Target, a NIPSNAP family protein: MLTELRTYRCAPGRREEWLTLFHEVVLPFMASRGMVVVASYIDETDPDVHVWLRRFDDEAHRAKVHEAVYQDPTWKNEIVPRTKGLVVRERIEVRRLVPTSGSPLR

Starting nanobody binder, numbered sequentially along its chain: QVQLVETGGGLVQPGGSLKLSCAASGSSFSDLSFGWYRQAPGKQRELVATMYGNYSIDSEDSVKGRFTISRDNAKNTVYLQMNSLKPEDTAVYYCNAEDKFFGDERYWGQGTQVTVSS

The two are predicted to dock like this:
């Protein structure tokens, strides 16, 4: 199992707009092409921060899912353009995680 | 719109070290995540090291502790330090970049040959 912990900082005042797009459009599309999104959180006190986790079986599975989702014309032509300006790209942080043997979430 | 050029490959003896470089041009370097992959003859391309933010992560057990990815933001360059090289490390090594937002835009260099042989 491979989990990516993705920390996004939204442009000031744009987090609600981003979350709406994320949950109503991005997430359903990614799920329809086999991507597993495990969790989605906002920071309790920082109004710009969104944290979410996606999970893959391994690196080969990650590559396959990326192809299925991100090479699709709907993603490229309809979804990506709607994301412009919502998240500060240079402030994105990603950590690659593997579960501990006793982890309740795998 | 992103171009990646690998250098630093070559012939090295077992137990030796080699440092690969990947020069990136085109887009903002800070908007990209980087990884190193390799492909040996007759095998599928595999991830050997990746870098998210400021953290280096080895993904392959066979290279764990021997290979270290790093970046120099002032030079728009990513490195792969390879130590304790073994004949099974012989492969074409590729630099890969992904857009940080989803990893949805992916870019590849042309590759650089590493040969570990006496």
């Amino acid at each position: 199992m491979l989990t990516e912990l993705r920390t996004y900082r939204c442009a000031p005042g744009r987090r609600e707009e981003w979350l709406t797009l994320f949950h109503e459009v991005v997430l359903p599309f990614m799920a329809s092409r086999g991507m597993v999104v495990v969790a989605s959180y906002i920071d309790e006190t920082d109004p710009d921060v969104h944290v979410w986790l996606r999970r893959f079986d391994d690196e080969a599975h990650r590559a396959k899912v990326h192809e299925a989702v991100y090479q699709d014309p709907t993603w490229k032509n309809e979804i990506v353009p709607r994301t412009k300006g919502l998240v500060v790209r240079e402030r994105i942080e990603v950590r690659r995680l593997v579960p501990t043997s006793g982890s309740p979430l795998r | 719109q992103v171009q990646l050029v690998e250098t630093g490959g070559g012939l090295v003896q077992p137990g030796g070290s080699l440092k690969l470089s990947c020069a990136a041009s085109g887009s903002s370097f800070s908007d990209l995540s980087f990884g190193w992959y390799r492909q040996a003859p007759g095998k599928q391309r595999e991830l050997v090291a990746t870098m998210y933010g400021n953290y280096s992560i080895d993904s392959e057990d066979s290279v764990k502790g021997r290979f270290t990815i790093s970046r120099d933001n002032a030079k728009n360059t990513v490195y792969l330090q390879m130590n304790s090289l073994k004949p099974e490390d012989t492969a074409v090594y590729y630099c890969n970049a992904e857009d940080k937002f989803f990893g949805d835009e992916r870019y590849w260099g042309q590759g650089t040959q590493v040969t570990v042989s006496s």

All structures and binding effects described here are computed predictions, not laboratory measurements.

Does the binder variant T50W+F102I+G103T improve on the starting design? T50, in CDR2, rests against target R96. In CDR3, F102 nestles among target W18, V26, W52, Y70 and W75, while G103 grazes target R6, H66 and Y70.

Result: No, predicted binding declines sharply, and no reliable binding arrangement emerges. Losing the ring's hydrophobic contacts or adding bulk at the other two positions could be responsible.

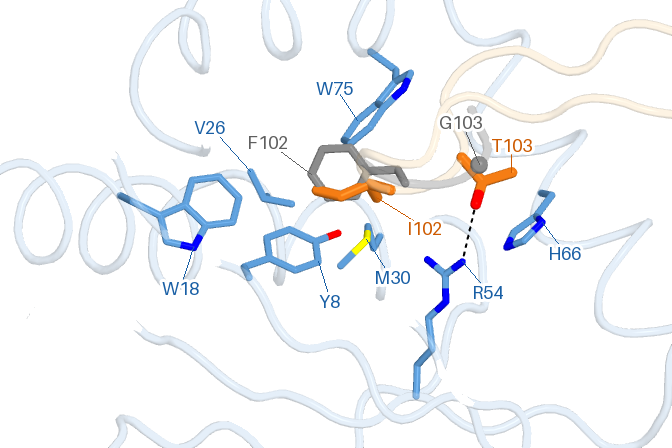
F102I+G103T, with old side chains gray, new ones orange and target residues, including W18, V26 and W75, blue. Each close-up shows one of several predicted models, with close polar atoms joined by dashes; some don't hold up in repeat predictions, and the text doesn't count them.

How would S59G+G103Y change modelled engagement with the target? Binder S59, in CDR2, has no lasting contact, and G103 lies lightly against target R6, H66 and Y70.

Result: It greatly weakens predicted engagement, leaving the binder's placement uncertain. Tyrosine may be too large here, or the loop may need glycine's flexibility.

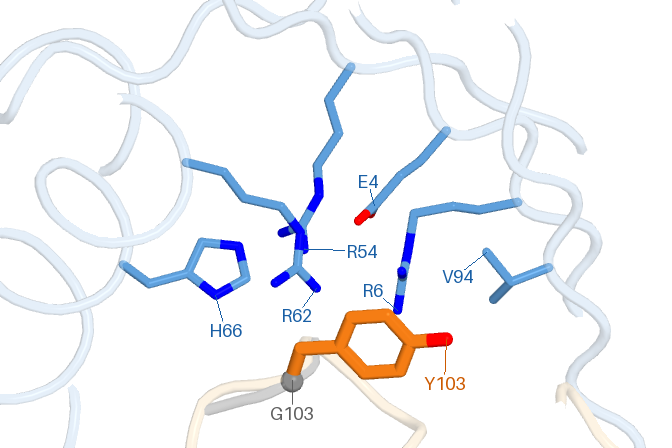
G103Y beside target R6, R54 and H66.

Is I57L+F102T a help, a hindrance or neither? Binder I57, in CDR2, has no regular partner, whereas F102 meets the aromatic cluster around target W18 and W75.

Result: A predicted hindrance, with no dependable model of the complex. Small, polar threonine probably gives up the ring's packing without anything compensating for it.

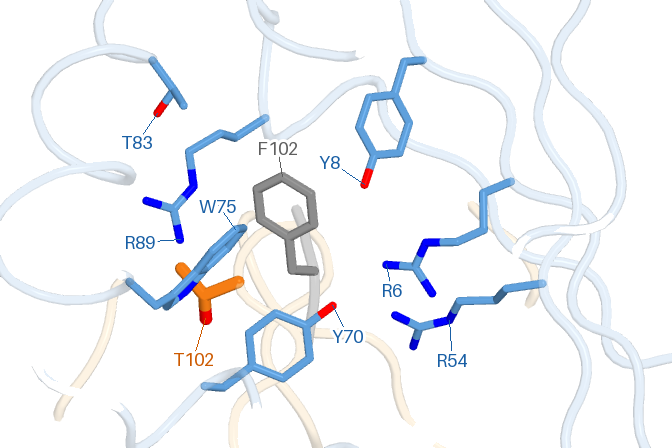
F102T near target Y8, Y70 and W75.

Claim: K100P+F102L is predicted to bind better than the best design so far. Agree or disagree? Binder K100 touches target I92 and hydrogen-bonds through its backbone to target R6, while F102 occupies the aromatic cluster.

Result: Disagree; it is predicted to bind worse, and its contacts are unresolved. Proline may distort CDR3, and leucine may fit the cluster less well than a flat ring.

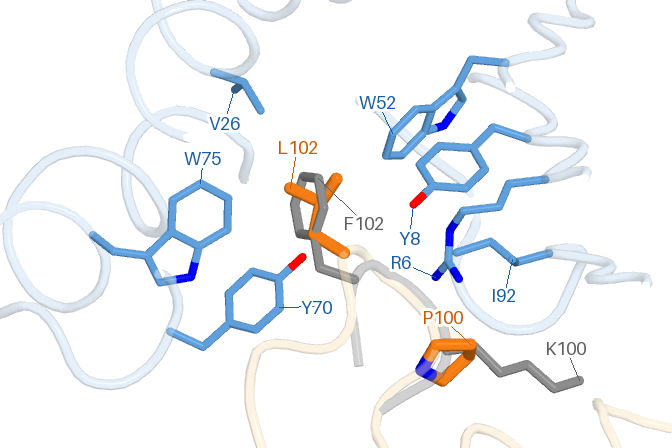
K100P+F102L with target R6, W52, W75 and I92.

Does S59E+G103H improve computed binding? Binder S59 holds nothing steadily, and G103 only skims target R6, H66 and Y70.

Result: No, predicted binding declines, and the binder cannot be placed reliably. This again suggests that position 103 accepts side chains poorly, although the added acid could contribute.

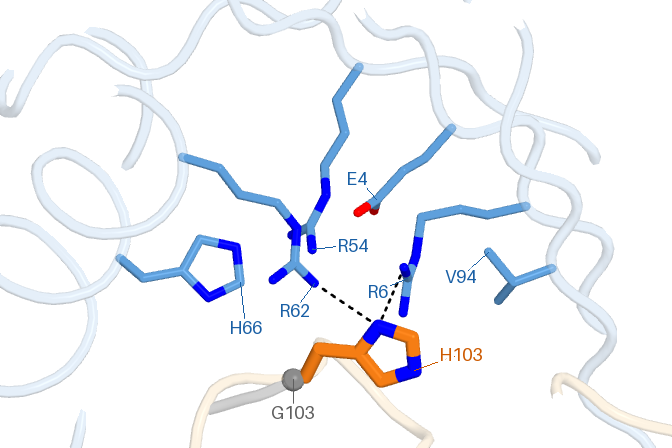
G103H alongside target R6, R62 and H66.

How would Y55R+F101W+D104P change predicted engagement? Binder Y55 brushes target R95. F101 fills a pocket of target Y8, W18, T83, V87, R89 and I92, and binder D104 touches target Y70 and hydrogen-bonds to target W75.

Result: It weakens modelled engagement. Binder R55 finds no partner, W101 keeps the pocket but loses backbone hydrogen bonds to target R6 and Y8, and P104 retains only the contact with target Y70. The lost polar contacts may outweigh small gains nearby.

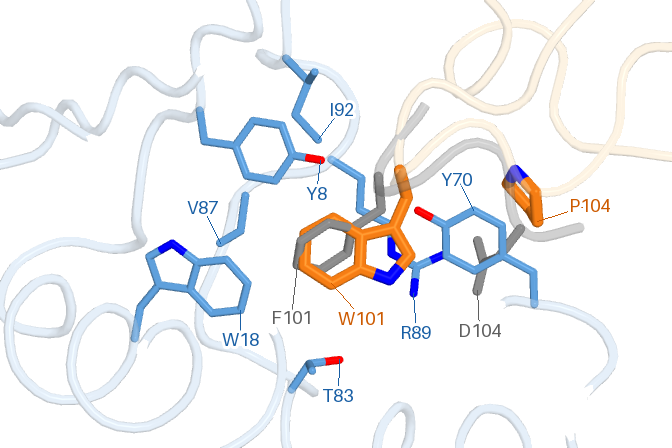
F101W+D104P among target Y8, W18, Y70 and R89.

What is the verdict on I57V+F101N+F102I: help, hindrance or neither? Binder I57 has no steady contact, while F101 and F102 occupy the target's pocket and adjoining aromatic cluster.

Result: A major predicted hindrance, with no trustworthy placement. Removing both rings probably strips too much hydrophobic surface from CDR3.

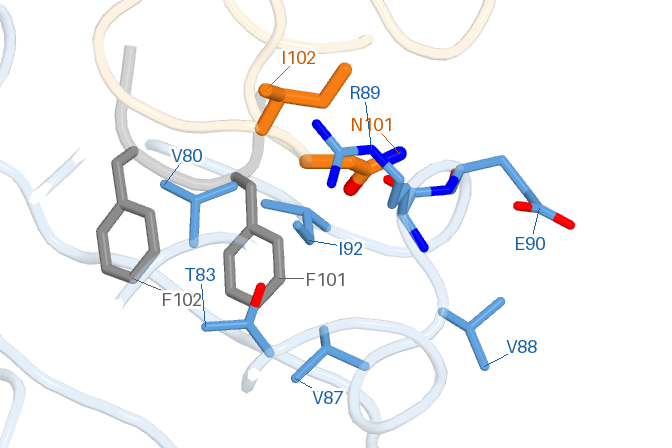
F101N+F102I laid onto the earlier design's pose, near target T83, V87, R89 and I92.

Claim: S30K+F101H is predicted to be a better binder than the best design so far. Agree or disagree? Binder S30, in CDR1, just reaches target E90, and F101 sits in its pocket.

Result: Disagree; predicted binding is about equal, so the starting design stays. Binder K30 leans on target E90, while H101 keeps target Y8, W18, R89 and I92 but lets go of T83 and V87. A favorable charge pairing may offset the smaller ring.

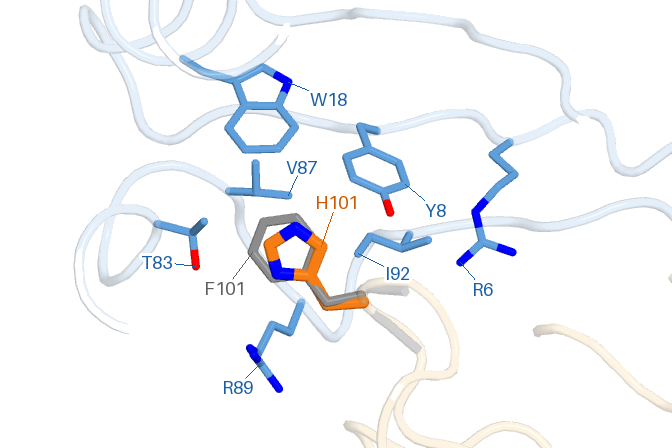
F101H amid target Y8, W18, R89 and I92.

Does D99W+F101W improve modelled binding? Binder D99, in CDR3, forms a salt bridge with target R89, which also lines the pocket holding binder F101.

Result: No, predicted binding is on a par, and neither replacement is kept. Binder W99 has no lasting partner, W101 retains most pocket contacts, and F102 adds packing against target Y8 and M30. The salt bridge appears dispensable.

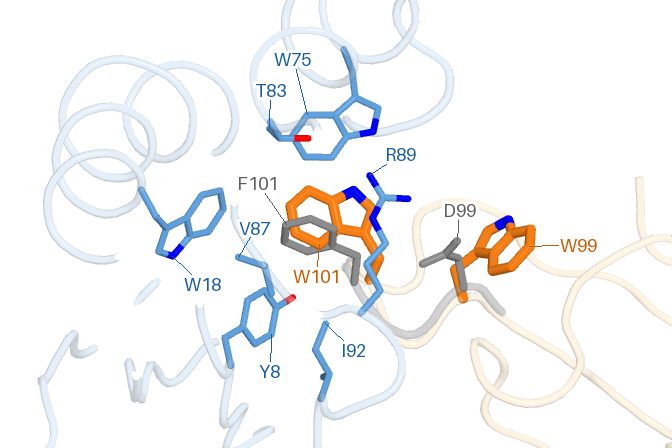
D99W+F101W with target Y8, W18, V87 and R89.

How would D31Q+Y55G+D99E change computed engagement? Binder D31, in CDR1, sits near the similarly negative target E90. Binder Y55 grazes target R95, and binder D99 pairs with target R89.

Result: It greatly strengthens predicted engagement, and all three replacements carry forward. Binder Q31 lies against target R89 and E90, while binder G55 and E99 make no steady contact. Binder F101 loses its backbone hydrogen bonds, but F102 gains one to target Y8 and adds packing with target Y8 and F22. Relief of charge repulsion is a plausible cause, though no replacement is tested alone.

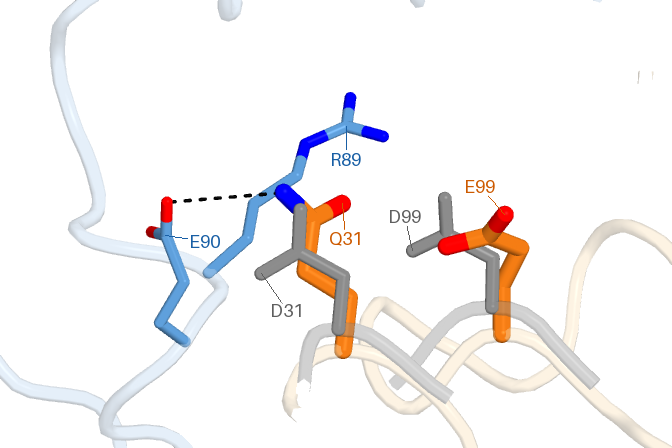
D31Q+D99E beside target R89 and E90.

Is T50F+F102L+G103R a help, a hindrance or neither? In the new best design so far, T50 and G103 only brush the target, while F102 is surrounded by target Y8, W18, F22, V26, M30, W52, Y70 and W75.

Result: A large predicted hindrance, leaving the complex poorly defined. Leucine may underfill the cluster, and the two larger side chains may crowd the interface.

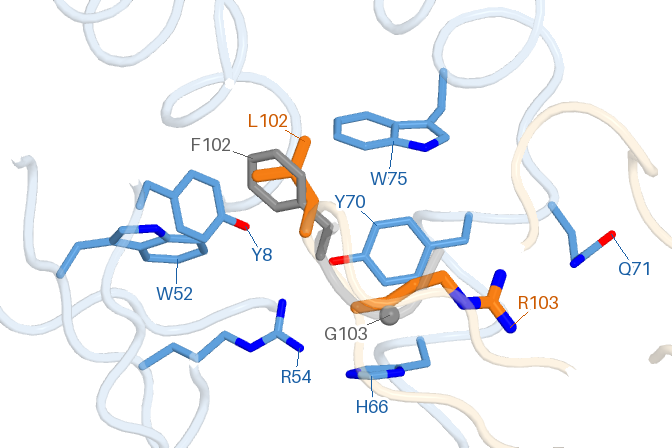
F102L+G103R near target W52, R54, Y70 and W75.

Claim: S30G+E105D+R106V is predicted to outdo the best design so far. Agree or disagree? Binder S30 skims target E90. In CDR3, E105 just reaches target K76, and R106 has no regular partner.

Result: Disagree; it is expected to bind worse. The new residues make little or no contact, and backbone bonding to target Y8 moves from binder F102 back to F101. These contacts do not clearly explain the decline.

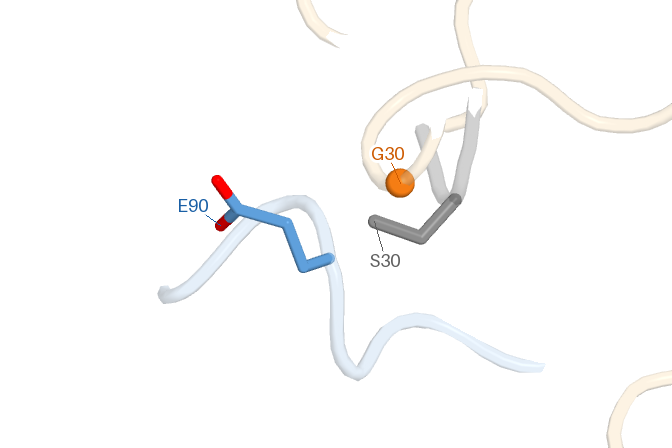
S30G next to target E90.

Does Y52G+F101Y+F102W improve predicted binding? Binder Y52, in CDR2, lies on target strand residues V94 and R96, while binder F101 and F102 fill the pocket and cluster.

Result: No, computed binding declines. Binder G52 loses the strand, and although both enlarged rings stay in place, binder Q31 releases target E90 and binder D104 releases target W75. The missing tyrosine and the extra CDR3 bulk may both matter.

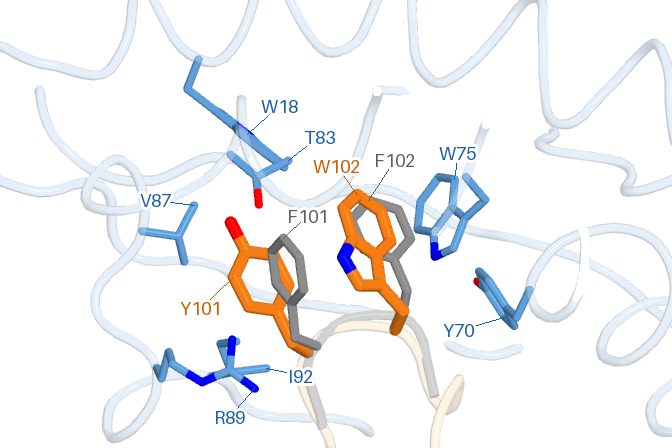
F101Y+F102W among target W18, Y70, W75 and R89.

How would D58G+F101V change modelled engagement? Binder D58, in CDR2, now forms a salt bridge with target R96, and binder F101 spans the pocket.

Result: It severely weakens predicted engagement. The salt bridge disappears, and binder V101, despite regaining backbone hydrogen bonds, packs against only target R89 and I92. Valine is probably too short to fill the pocket, though the lost charge pair may share the blame.

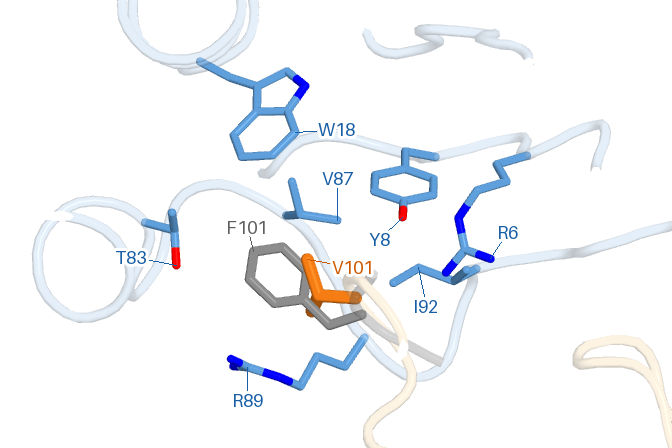
F101V with target Y8, W18, R89 and I92.

What is the verdict on S30D+Y52W+G53I: help, hindrance or neither? Binder S30 grazes target E90, binder Y52 covers target V94 and R96, and binder G53 lightly meets target V94.

Result: A substantial predicted hindrance. Binder W52 keeps only target R96, binder D30 and I53 hold nothing, and binder Q31 loses target R89. An acid may restore repulsion near target E90, while the bulky pair may fit the strand poorly.

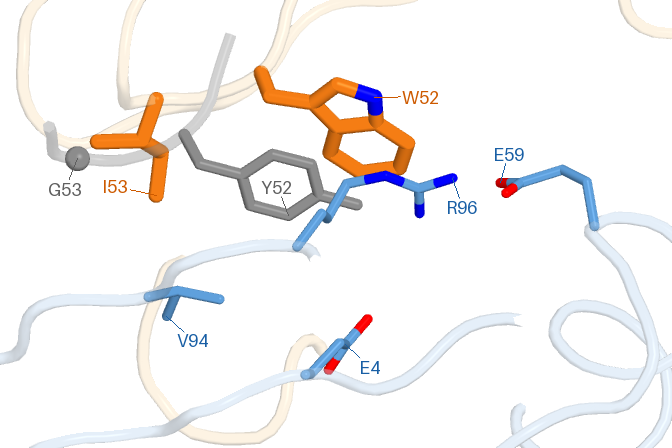
Y52W+G53I near target E4, V94 and R96.

Claim: K100G+D104G is predicted to bind better than the best design so far. Agree or disagree? Binder K100 contacts target R6 and I92, while binder D104 rests on target Y70 and W75, hydrogen-bonding to the latter.

Result: Disagree; modelled binding is worse, and the binder docks differently. Its G100 backbone bonds to target W75, while its G104 makes only glancing contacts. Two extra glycines may leave CDR3 too loose.

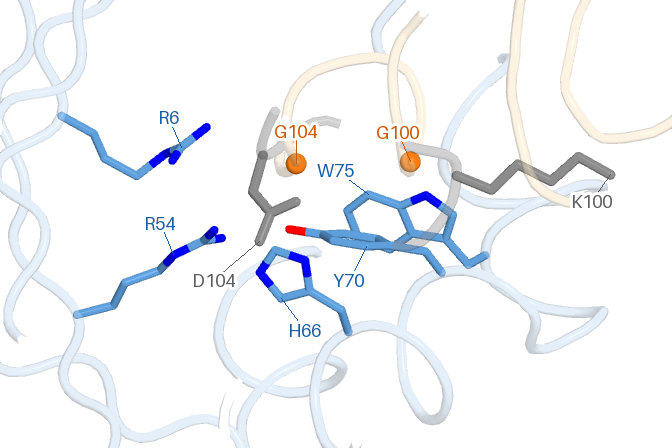
K100G+D104G with the old binder laid onto the new pose, beside target R6, Y70 and W75.

Does G53D+F102S improve computed binding? Binder G53 scarcely meets target V94. Binder F102 fills the aromatic cluster, its backbone hydrogen-bonding to target Y8, R54, H66 and Y70.

Result: Yes, predicted binding improves, and both replacements carry forward. The binder shifts: its S102 keeps just a backbone hydrogen bond to target W75, which binder D104 releases. Binder D53 settles against target E93 and V94, forming hydrogen bonds with the V94 backbone, including a backbone-to-backbone one. Binder S30 and N54 gain bonds to the backbones of target E90 and R96, respectively. This network along the strand plausibly outweighs the lost ring, though the two replacements cannot be separated.

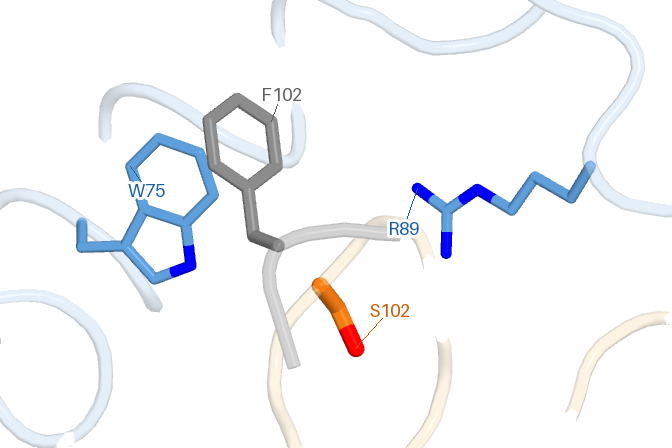
F102S with the old binder laid onto the new pose, near target W75 and R89.

How would Y52F+K100D+G103K change modelled engagement? Binder Y52 now hydrogen-bonds to target E4 and R96. Binder K100 bonds to target R6 and the I92 backbone, and binder G103 brushes target Y70 and Q71.

Result: It weakens predicted engagement drastically, leaving no credible docking arrangement. Removing the tyrosine hydroxyl, reversing the lysine's charge and enlarging the glycine could each disrupt the fit.

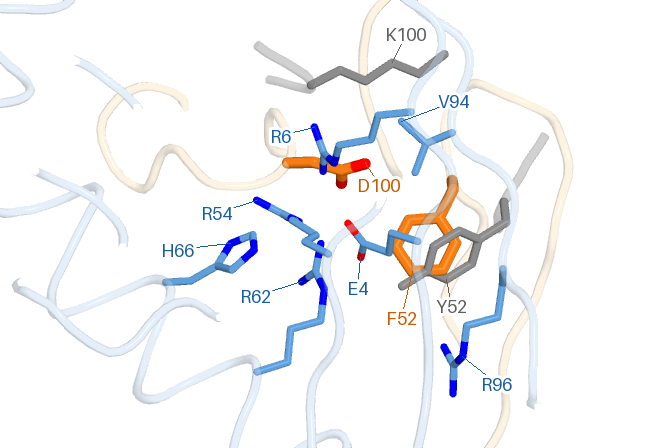
Y52F+K100D laid onto the earlier design's pose, with target E4, R6, V94 and R96.

Is I57Q+S59G a help, a hindrance or neither? Binder I57 now leans on target R96, and binder S59 just reaches target E59.

Result: A predicted hindrance. Neither new residue holds the target. Binder D58 gains a salt bridge with target R96 but also approaches the negative target E59, so repulsion and lost packing may outweigh that gain.

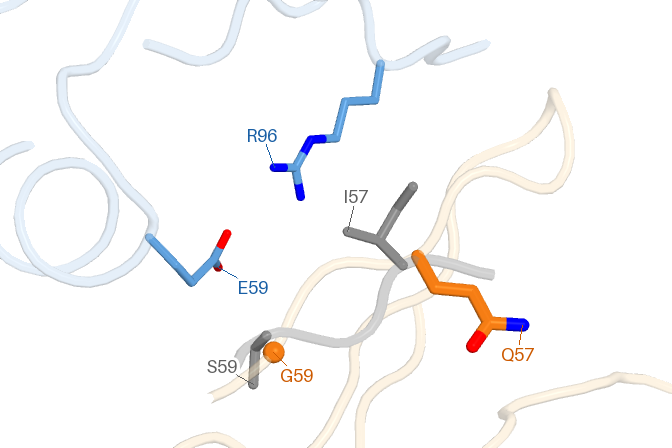
I57Q+S59G beside target E59 and R96.

The best design overall carries D31Q+G53D+Y55G+D99E+F102S and is predicted to bind far better than the start, with a confidently modelled interface.

Final sequence: QVQLVETGGGLVQPGGSLKLSCAASGSSFSQLSFGWYRQAPGKQRELVATMYDNGSIDSEDSVKGRFTISRDNAKNTVYLQMNSLKPEDTAVYYCNAEEKFSGDERYWGQGTQVTVSS

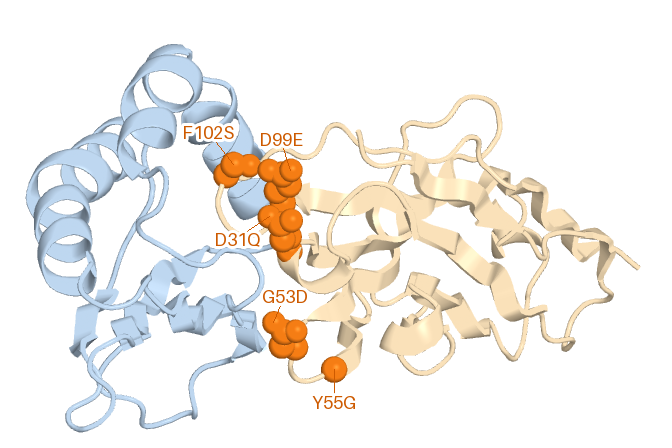
The whole final complex, with the target pale blue, the binder pale orange and side chains that differ from the start as orange spheres.

What does this target want from a binder? The predictions favor a CDR2 that follows the target strand from E93 to R96, with a hydrogen-bonding tyrosine at binder position 52, compact polar residues at 53 and 54, and a hydrophobic one at 57. They favor neutral polar residues at binder positions 30 and 31, facing target E90. In CDR3, they favor an acid at 98 for target R62, lysine at 100 against target I92, and an aromatic ring at 101 for the pocket around target Y8 and W18. Binder position 102 can fill the aromatic cluster with phenylalanine, but serine paired with D53 does better in a shifted arrangement.

Because replacements always come in groups, the warnings are inferences. The predictions disfavor acids near target E90, small nonaromatic residues at binder position 101, replacing binder Y52 or K100, and adding a side chain to binder G103.